# An antibody against a DUF6894 protein

Our target is a DUF6894 family protein from Ancylobacter, or possibly one domain of it. The site spans a glutamate-rich loop, the neighboring strands and one face of a helix.

The target sequence: MPIYSFKWSGEELPTEVDLPDEHAAWSEAVMTLGQMLRELDGSFPTEGELEMEVQSETGATVGWISVKTGKGRPPSTHQE

We start from this antibody Fv: VH: EVQLQESGPSLVKPSQTLSLTCSVTGDSGSYRYWSWIRKFPGNKLEYMGYIDYDGDPRYHPSLKSRISITRDTSKNQHYLQLSSVTTEDTATYYCANISRGYWGEGTLVTVSA VL: DIVLTQSPATLSVTPGDSVSLSCRASQSVSFLLHWYQQKSHESPRLLIKYAKMLESGIPSRFSGSGSGTDFTLSINSVETEDFGMYFCQQTNQFPLTFGGGTKLEIK

The predicted pose of the binder on its target:
Amino acid sequence: MPIYSFKWSGEELPTEVDLPDEHAAWSEAVMTLGQMLRELDGSFPTEGELEMEVQSETGATVGWISVKTGKGRPPSTHQE
Amino acid sequence: EVQLQESGPSLVKPSQTLSLTCSVTGDSGSYRYWSWIRKFPGNKLEYMGYIDYDGDPRYHPSLKSRISITRDTSKNQHYLQLSSVTTEDTATYYCANISRGYWGEGTLVTVSA
Amino acid sequence: DIVLTQSPATLSVTPGDSVSLSCRASQSVSFLLHWYQQKSHESPRLLIKYAKMLESGIPSRFSGSGSGTDFTLSINSVETEDFGMYFCQQTNQFPLTFGGGTKLEIK
Repeated sequence: MPIYSFKWSGEELPTEVDLPDEHAAWSEAVMTLGQMLRELDGSFPTEGELEMEVQSETGATVGWISVKTGKGRPPSTHQE
Repeated sequence: EVQLQESGPSLVKPSQTLSLTCSVTGDSGSYRYWSWIRKFPGNKLEYMGYIDYDGDPRYHPSLKSRISITRDTSKNQHYLQLSSVTTEDTATYYCANISRGYWGEGTLVTVSA
Repeated sequence: DIVLTQSPATLSVTPGDSVSLSCRASQSVSFLLHWYQQKSHESPRLLIKYAKMLESGIPSRFSGSGSGTDFTLSINSVETEDFGMYFCQQTNQFPLTFGGGTKLEIK
């Protein structure tokens, strides 16, 4: 079973988990982020960022998720 | 199941080099980070350092002049060398993969004349 | 180095009691704080990662709370197999550091 690496920004060492494929790894990342946000119980800073990167066992990036909070108007979306 | 086992001498004389081997068995081929941790008398734990997949180590600053962590991927083994030991280096030494939460059983090394 | 201070040093209880163990960090470690159990003559066992996330196979009577500098491990209705040492560990800043431990013992 392939190993996937889940690393939060600022963390020294990632968590590694056996998962069947990239789809399972991405689903795990989304669920883990959701659980983390729920467990913070509203104490996430009004200006802050929480980011997690998912890597395959070869070191290739599967994807990343970033949650950013800010005061004022949100930034514009990126152009193509 | 992945298992980690430390091995090496249980008694080392002051000024000598402590050398330990971590042997890893089971389905461990892709694990990226291998750590050494020691537990002093009195239950104080010290994280000594790790070696990553690329063979690049990182060491606790207080040990940097005396420590070497290396690996042999063909044997699935990781090694700790700690030079110029004193009685203050008496501890139970663990190899571990912190990223997976795996720890060896630990081996007590006594530094005594 | 980030210092993790655990209290109390020893906690004597009767099975069935509920307990809370404290870990305080000398500076914020965000949620990058983890809890281990170590029984006599055993290696450490990971209980909780990232302050609150219970590891697979760990009984639900264990829970974690806190963020930043103040963290708590709670055991709801202590069982006889729960007696032993408990350590917190941070992974926010190198070198990784452990707390001094709390001994949970039978009254």

Antibody residues are labelled HC for heavy chain or LC for light chain and numbered sequentially along each; unlabelled residues belong to the target. Every structure and every shift in binding here is computed, and none is measured. Each variant builds on the running best, initially the starting design, and is compared with it.

## The heavy chain and the target's acidic edge

We begin with HC p.Tyr31Phe, HC p.Asn97Asp and LC p.Phe94Tyr. HC Tyr31 rests on Ile3, HC Asn97 grazes Glu16, and LC Phe94 lies against Glu12. Predicted affinity is about the same, so we keep the starting design. Neither new HC residue holds a steady contact, while LC Tyr94 still meets Glu12. Perhaps the contact with Ile3 is worth little.

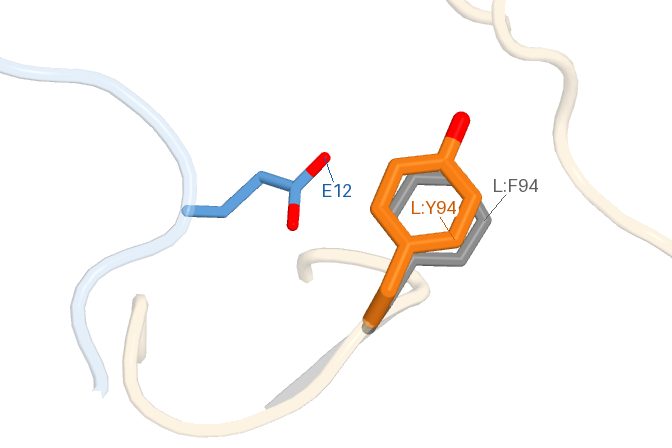
LC p.Phe94Tyr beside Glu12, with the old side chain gray, the new one orange and the target blue. In every panel, a dashed line is a polar contact in that particular model; the discussion ignores those that don't recur across predictions.

Now take HC p.Arg32Asn, HC p.Tyr50Ile and HC p.Ser99Arg. The original residues all make hydrogen bonds: HC Arg32 to the Ser56 backbone, HC Tyr50 to Glu12, and HC Ser99 to the backbone of Pro14 and Glu16. The variant is strongly disfavored by the calculation. No reliable binding geometry emerges, so we cannot tell which change is responsible.

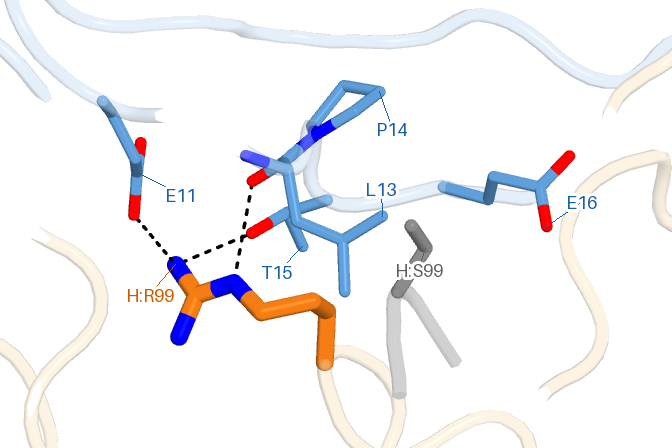
HC p.Ser99Arg with the target stretch from Leu13 to Glu16.

Within CDR-H3, we try HC p.Ile98Val, HC p.Ser99Gln and HC p.Arg100Tyr. HC Ile98 leans on Leu13, HC Ser99 bonds to the target backbone, and HC Arg100 forms a salt bridge with Asp18. Predicted affinity falls. HC Val98 loses Leu13, HC Gln99 only skims the surface, and HC Tyr100 touches Glu16 without replacing the bridge. The loop seems to need its polar attachments.

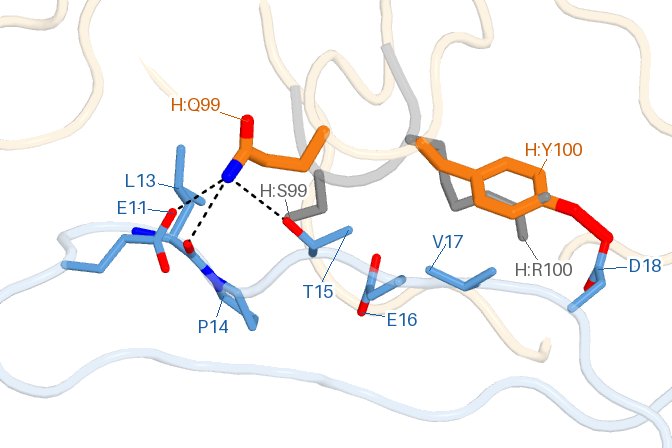
HC p.Ser99Gln and HC p.Arg100Tyr near Pro14, Glu16 and Asp18.

## The light chain's footprint and CDR-H1

Next come LC p.Leu32His and LC p.Met53Lys. LC Leu32 in CDR-L1 touches Glu11, while LC Met53 in CDR-L2 lies on the helix at Gln35 and Met36. This variant is predicted to bind worse. LC His32 keeps Glu11, but LC Lys53 trades its helix packing for a salt bridge with Glu28. An exposed charge pair may be poor compensation for that packing.

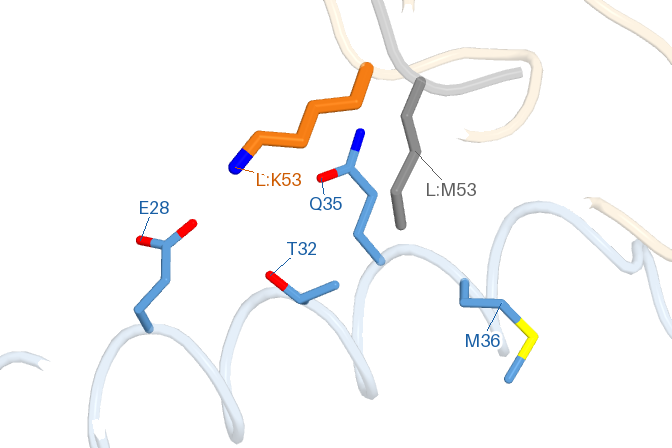
LC p.Met53Lys with Glu28, Thr32, Gln35 and Met36.

Consider HC p.Tyr31Gly with LC p.Asn92Ser, replacing the ring on Ile3 and a CDR-L3 residue that just reaches Gly10. The modelled interface improves, and this becomes the running best. Both new residues make only glancing contacts, and LC Thr91 now packs against Glu11. Smaller residues might let the loops settle, but the contacts do not clearly explain the gain.

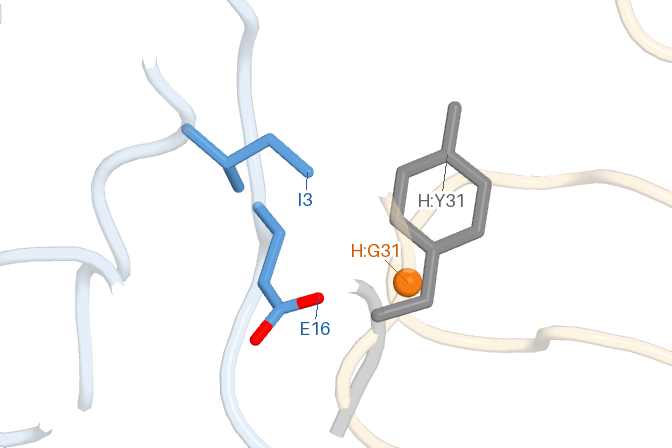
HC p.Tyr31Gly near Ile3 and Glu16.

We then pair HC p.Ser30Asp with LC p.Tyr50Val. HC Ser30 hardly reaches Ile3; LC Tyr50 packs against Trp8, Glu11 and Met36 and hydrogen-bonds to Glu11 and Thr15. Predicted affinity is lower. HC Asp30 remains marginal, and LC Val50 retains only Met36. The likely cost is the tyrosine, whose ring and hydroxyl serve nonpolar and polar neighbors at once.

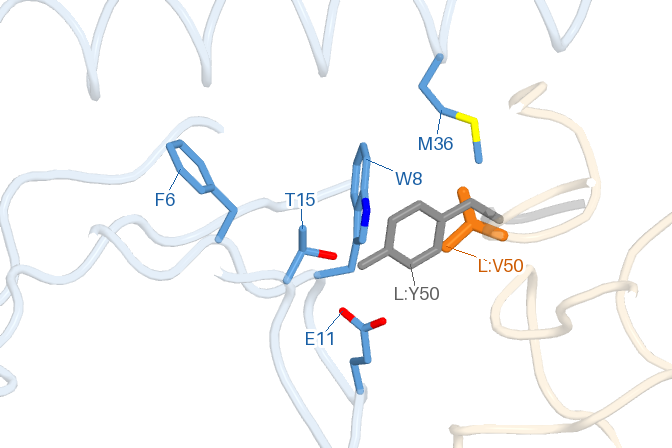
LC p.Tyr50Val among Phe6, Trp8, Glu11, Thr15 and Met36.

With LC p.Leu32Phe and LC p.Met53Phe, we revisit the leucine on Glu11 and the methionine on Gln35 and Met36. Predicted affinity rises, and both changes join the running best. LC Phe32 extends to Trp8 and Gly10, and LC Phe53 adds Glu39. The rings plausibly bury more surface, though we cannot divide the credit.

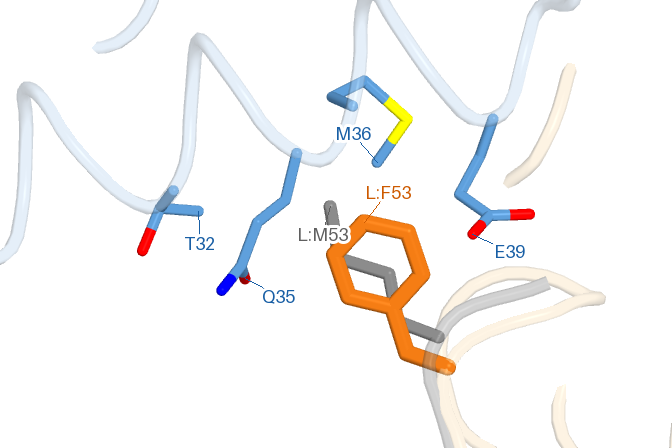
LC p.Met53Phe beside Thr32, Gln35, Met36 and Glu39.

The next changes are HC p.Tyr33Pro and LC p.Phe31His. HC Tyr33 covers Leu13 and Pro14, and LC Phe31 sits against Trp8, Met36 and Leu50. The modelled interface deteriorates sharply. HC Pro33 merely brushes Glu16, and the more polar LC His31 keeps only Met36. Both hydrophobic patches lose cover, and proline may also strain its loop.

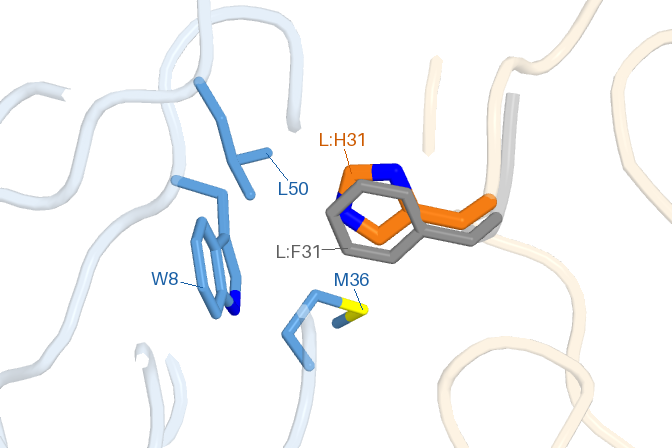
LC p.Phe31His with Trp8, Met36 and Leu50.

## Around the target's central loop

Here we combine HC p.Ser28Asp, HC p.Tyr33Ala and HC p.Tyr50Phe. HC Ser28 has no lasting contact, HC Tyr33 covers Leu13 and Pro14, and HC Tyr50 bonds to Glu12 while touching Leu13. Predicted affinity is far lower. HC Asp28 stays clear, HC Ala33 offers only a backbone bond to Glu16, and HC Phe50, lacking the hydroxyl, disengages. Together the two tyrosines appear to grip this loop.

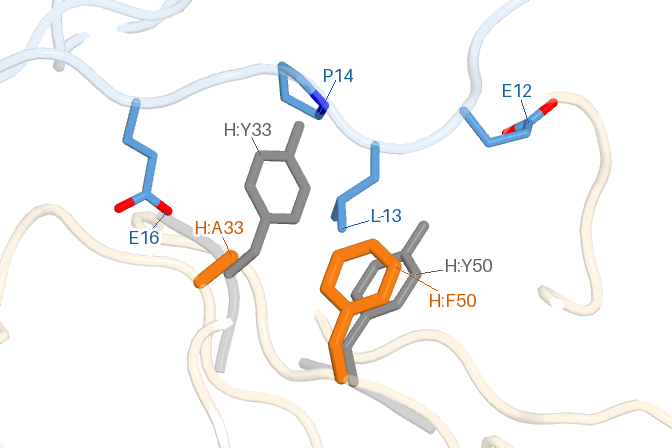
HC p.Tyr33Ala and HC p.Tyr50Phe with Glu12, Leu13, Pro14 and Glu16.

Another variant carries HC p.Gly31Phe, LC p.Tyr50Ile and LC p.Ser92Tyr. HC Gly31 and LC Ser92 touch the target lightly, while LC Tyr50 spans Trp8, Glu11, Thr15 and Met36. It is predicted to bind much worse. There is no trustworthy complex to inspect; losing the tyrosine and adding bulk elsewhere are both possible causes.

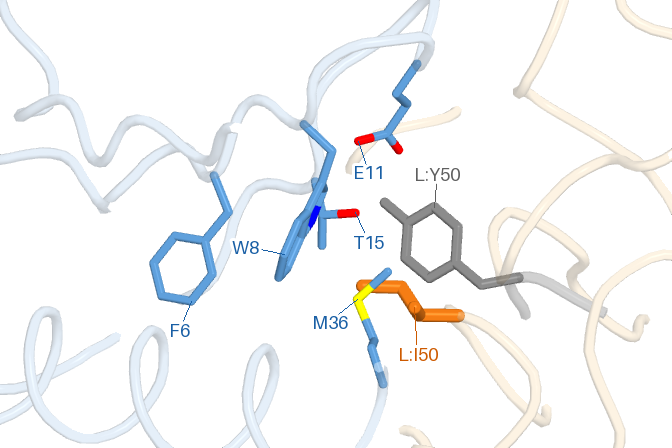
LC p.Tyr50Ile with Phe6, Trp8, Glu11, Thr15 and Met36.

Now to HC p.Ser99Asp and LC p.Leu96Phe, at the serine bonded to Pro14 and Glu16 and the leucine against Glu12. The pair is disfavored by the calculation. HC Asp99 bonds to the Glu16 backbone but brings its negative charge near that glutamate. LC Phe96 reaches Leu13, while HC Tyr50 loses both Leu13 and its bond to Glu12. Repulsion or crowding could be at work.

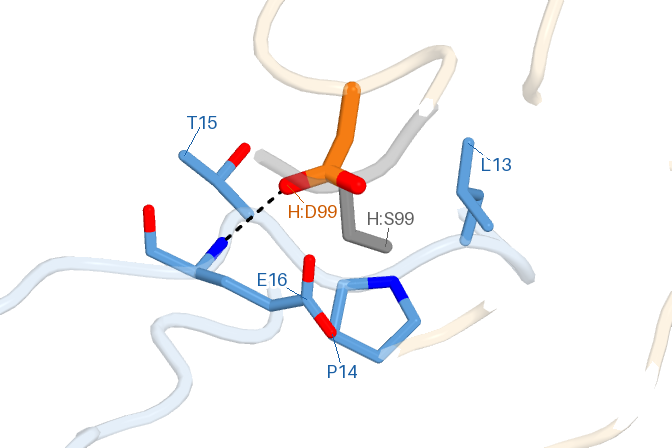
HC p.Ser99Asp beside Leu13, Pro14, Thr15 and Glu16.

We turn to HC p.Ser30Arg, HC p.Ile98Leu and LC p.Thr91Gly. HC Ser30 grazes Ile3, HC Ile98 now has no steady partner, and LC Thr91 bonds backbone to backbone with Glu12. The calculation favors this variant, our new running best. HC Arg30 bonds to the Met1 backbone, packs on Ile3 and forms a salt bridge with Asp18. HC Leu98 brushes Leu13, and LC Gly91 keeps the backbone bond, which needs no side chain. The arginine's reach is a tempting explanation, but it is not isolated.

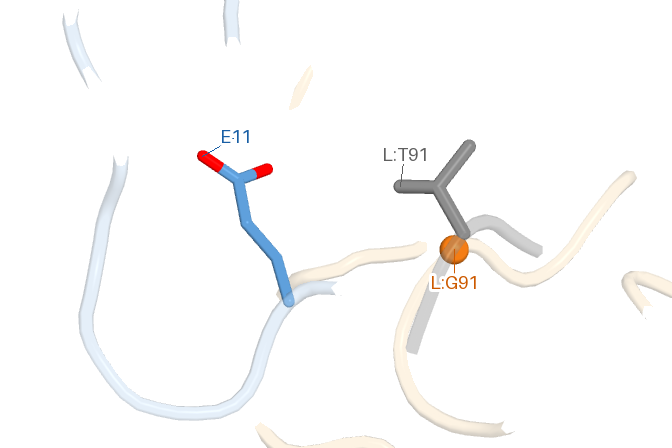
LC p.Thr91Gly next to Glu11.

## The rim and its neighbors

HC p.Arg30Ser and LC p.Phe53Gln replace that arginine on Met1, Ile3 and Asp18 and the ring on Gln35, Met36 and Glu39. Predicted affinity hardly moves, and the running best stands. HC Ser30 again only grazes Ile3, while LC Gln53 packs on Glu39 and hydrogen-bonds to it. Either that bond compensates, or the lost contacts matter less than they appear to.

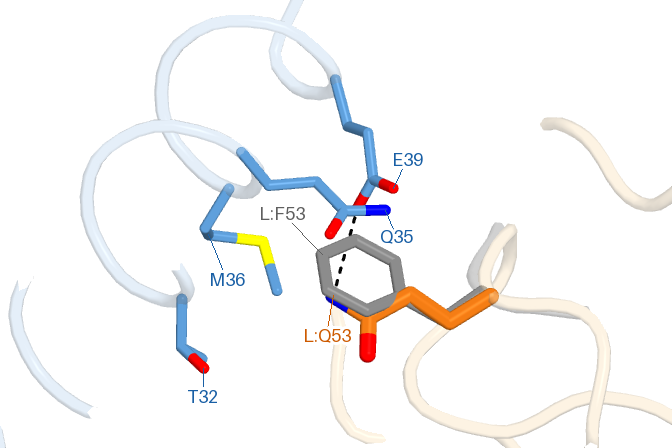
LC p.Phe53Gln with Thr32, Gln35, Met36 and Glu39.

Next we have HC p.Tyr53Ser, HC p.Arg58Lys and LC p.Phe32Leu. HC Tyr53 has no stable contact, HC Arg58 pairs with Glu12, and LC Phe32 covers Trp8, Gly10 and Glu11. The modelled interface is essentially as good, and nothing is carried forward. HC Ser53 stays free, and HC Lys58 preserves the salt bridge. LC Leu32 keeps only Glu11, a loss perhaps offset by a new bridge from HC Arg30 to Glu57.

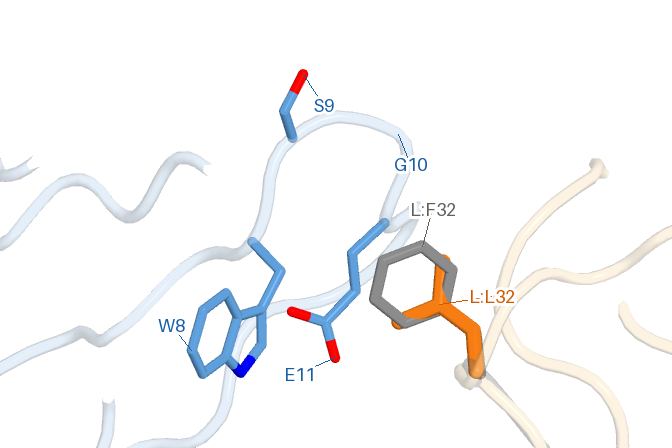
LC p.Phe32Leu beside the target stretch from Trp8 to Glu11.

In CDR-L3, we try LC p.Ser92Val and LC p.Phe94Tyr. By now LC Ser92 hydrogen-bonds to the Gly10 backbone, and LC Phe94 still lies on Glu12. Predicted affinity falls. LC Val92 loses the bond, while LC Tyr94 keeps its contact. Since that tyrosine also appeared in a neutral variant, the missing serine hydroxyl is the likelier cause.

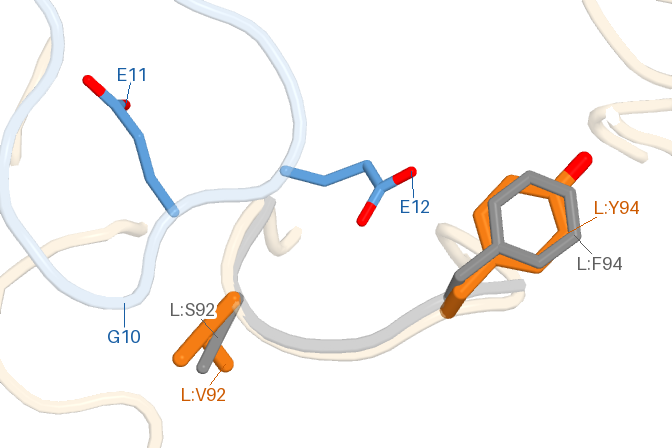
LC p.Ser92Val and LC p.Phe94Tyr with Gly10, Glu11 and Glu12.

Now consider HC p.Arg30Lys, HC p.Arg32Glu and LC p.Phe94Pro. HC Arg30 engages Met1, Ile3 and Asp18, HC Arg32 now bonds to Glu16 and Gln55, and LC Phe94 touches Glu12. The result is predicted to bind worse. HC Lys30 loses the Asp18 bridge, HC Glu32 loses Gln55, and LC Pro94 still meets Glu12. Placing a carboxylate beside Glu16 is a plausible cost.

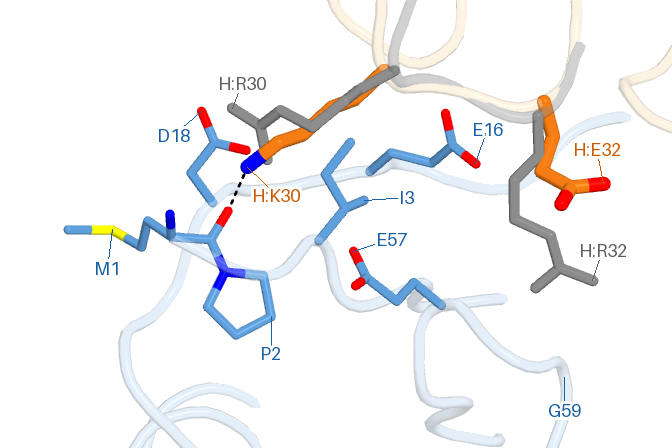
HC p.Arg32Glu and HC p.Arg30Lys near Met1, Ile3, Glu16, Asp18 and Glu57.

HC p.Ser35Ile comes with LC p.Tyr50Ile. HC Ser35 just reaches Leu13, and LC Tyr50 holds Trp8, Glu11, Thr15 and Met36. Predicted affinity falls steeply. HC Ile35 gains nothing, LC Ile50 keeps only Met36, and LC Phe31 slips off Trp8. As with valine, a branched aliphatic side chain seems unable to do this tyrosine's job.

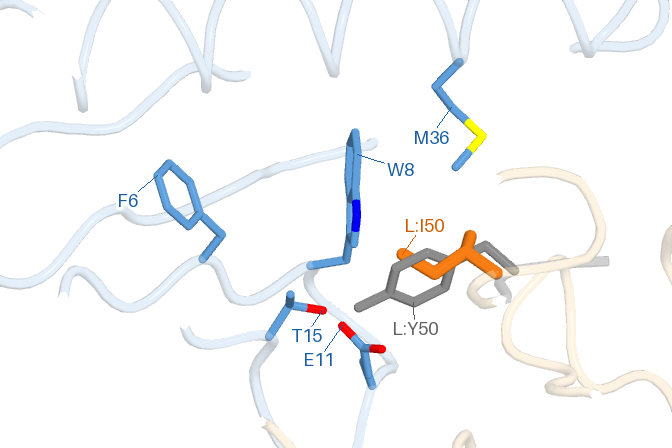
LC p.Tyr50Ile amid Phe6, Trp8, Glu11, Thr15 and Met36.

Take HC p.Arg100Asn, LC p.Phe53Met and LC p.Ser92Lys. HC Arg100 touches Ile3 and pairs with Asp18, LC Phe53 lies on the helix, and LC Ser92 bonds to Gly10. The modelled interface deteriorates. LC Met53 keeps the same helix partners, but LC Lys92 loses the Gly10 bond. HC Asn100 bonds to the Glu16 backbone, HC Ser99 lets go of Glu16, and HC Arg32 takes over Asp18. The disrupted hydrogen bonds probably matter more than the lost ring.

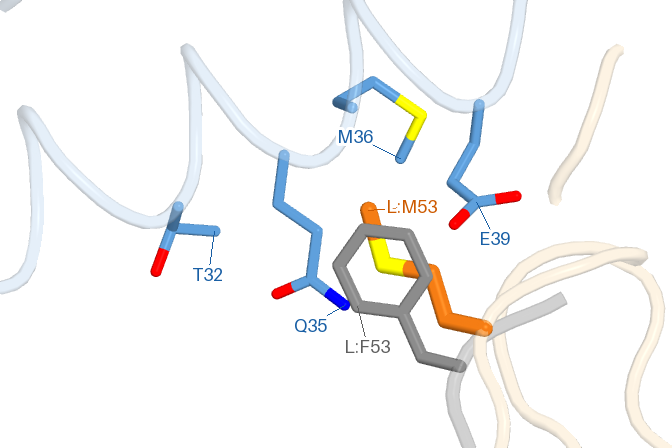
LC p.Phe53Met with Thr32, Gln35, Met36 and Glu39.

## What this target wants

The overall best carries HC p.Ser30Arg, p.Tyr31Gly and p.Ile98Leu, together with LC p.Leu32Phe, p.Met53Phe, p.Thr91Gly and p.Asn92Ser. It is predicted to bind far better than the start, with a confidently modelled interface.

Its sequence: VH: EVQLQESGPSLVKPSQTLSLTCSVTGDSGRGRYWSWIRKFPGNKLEYMGYIDYDGDPRYHPSLKSRISITRDTSKNQHYLQLSSVTTEDTATYYCANLSRGYWGEGTLVTVSA VL: DIVLTQSPATLSVTPGDSVSLSCRASQSVSFFLHWYQQKSHESPRLLIKYAKFLESGIPSRFSGSGSGTDFTLSINSVETEDFGMYFCQQGSQFPLTFGGGTKLEIK

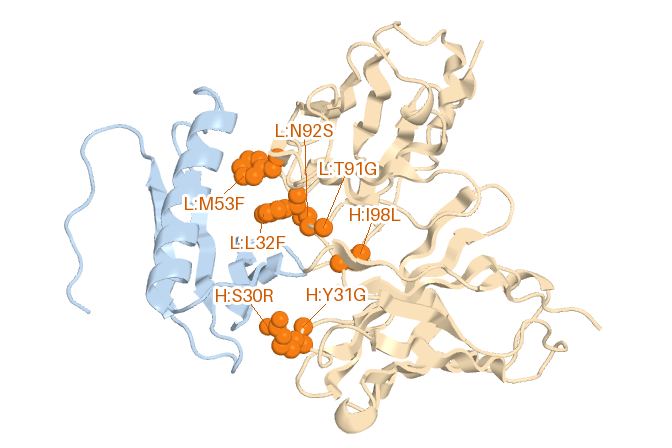
The whole final complex, with the target pale blue, the antibody pale orange and side chains that differ from the start as orange spheres.

Changes always came in groups, so these lessons are inferences. The predictions favor an aromatic core: LC Tyr50 between Trp8, Glu11, Thr15 and Met36, LC Phe31 on the hydrophobic patch, and HC Tyr33 and HC Tyr50 around Glu12, Leu13 and Pro14. They favor small hydroxyl side chains at HC 99 and LC 92, bonding to the target backbone, and positive charge at HC 58 and HC 100, facing Glu12 and Asp18.

Other positions look more flexible. Glycine suits HC 31 and LC 91, and although the best design has HC Arg30, LC Phe32 and LC Phe53, each can be replaced in some combination at little predicted cost. The predictions argue against removing the core aromatics, enlarging those two serines, trading helix packing for a lysine at LC 53, or placing acidic side chains beside Glu16.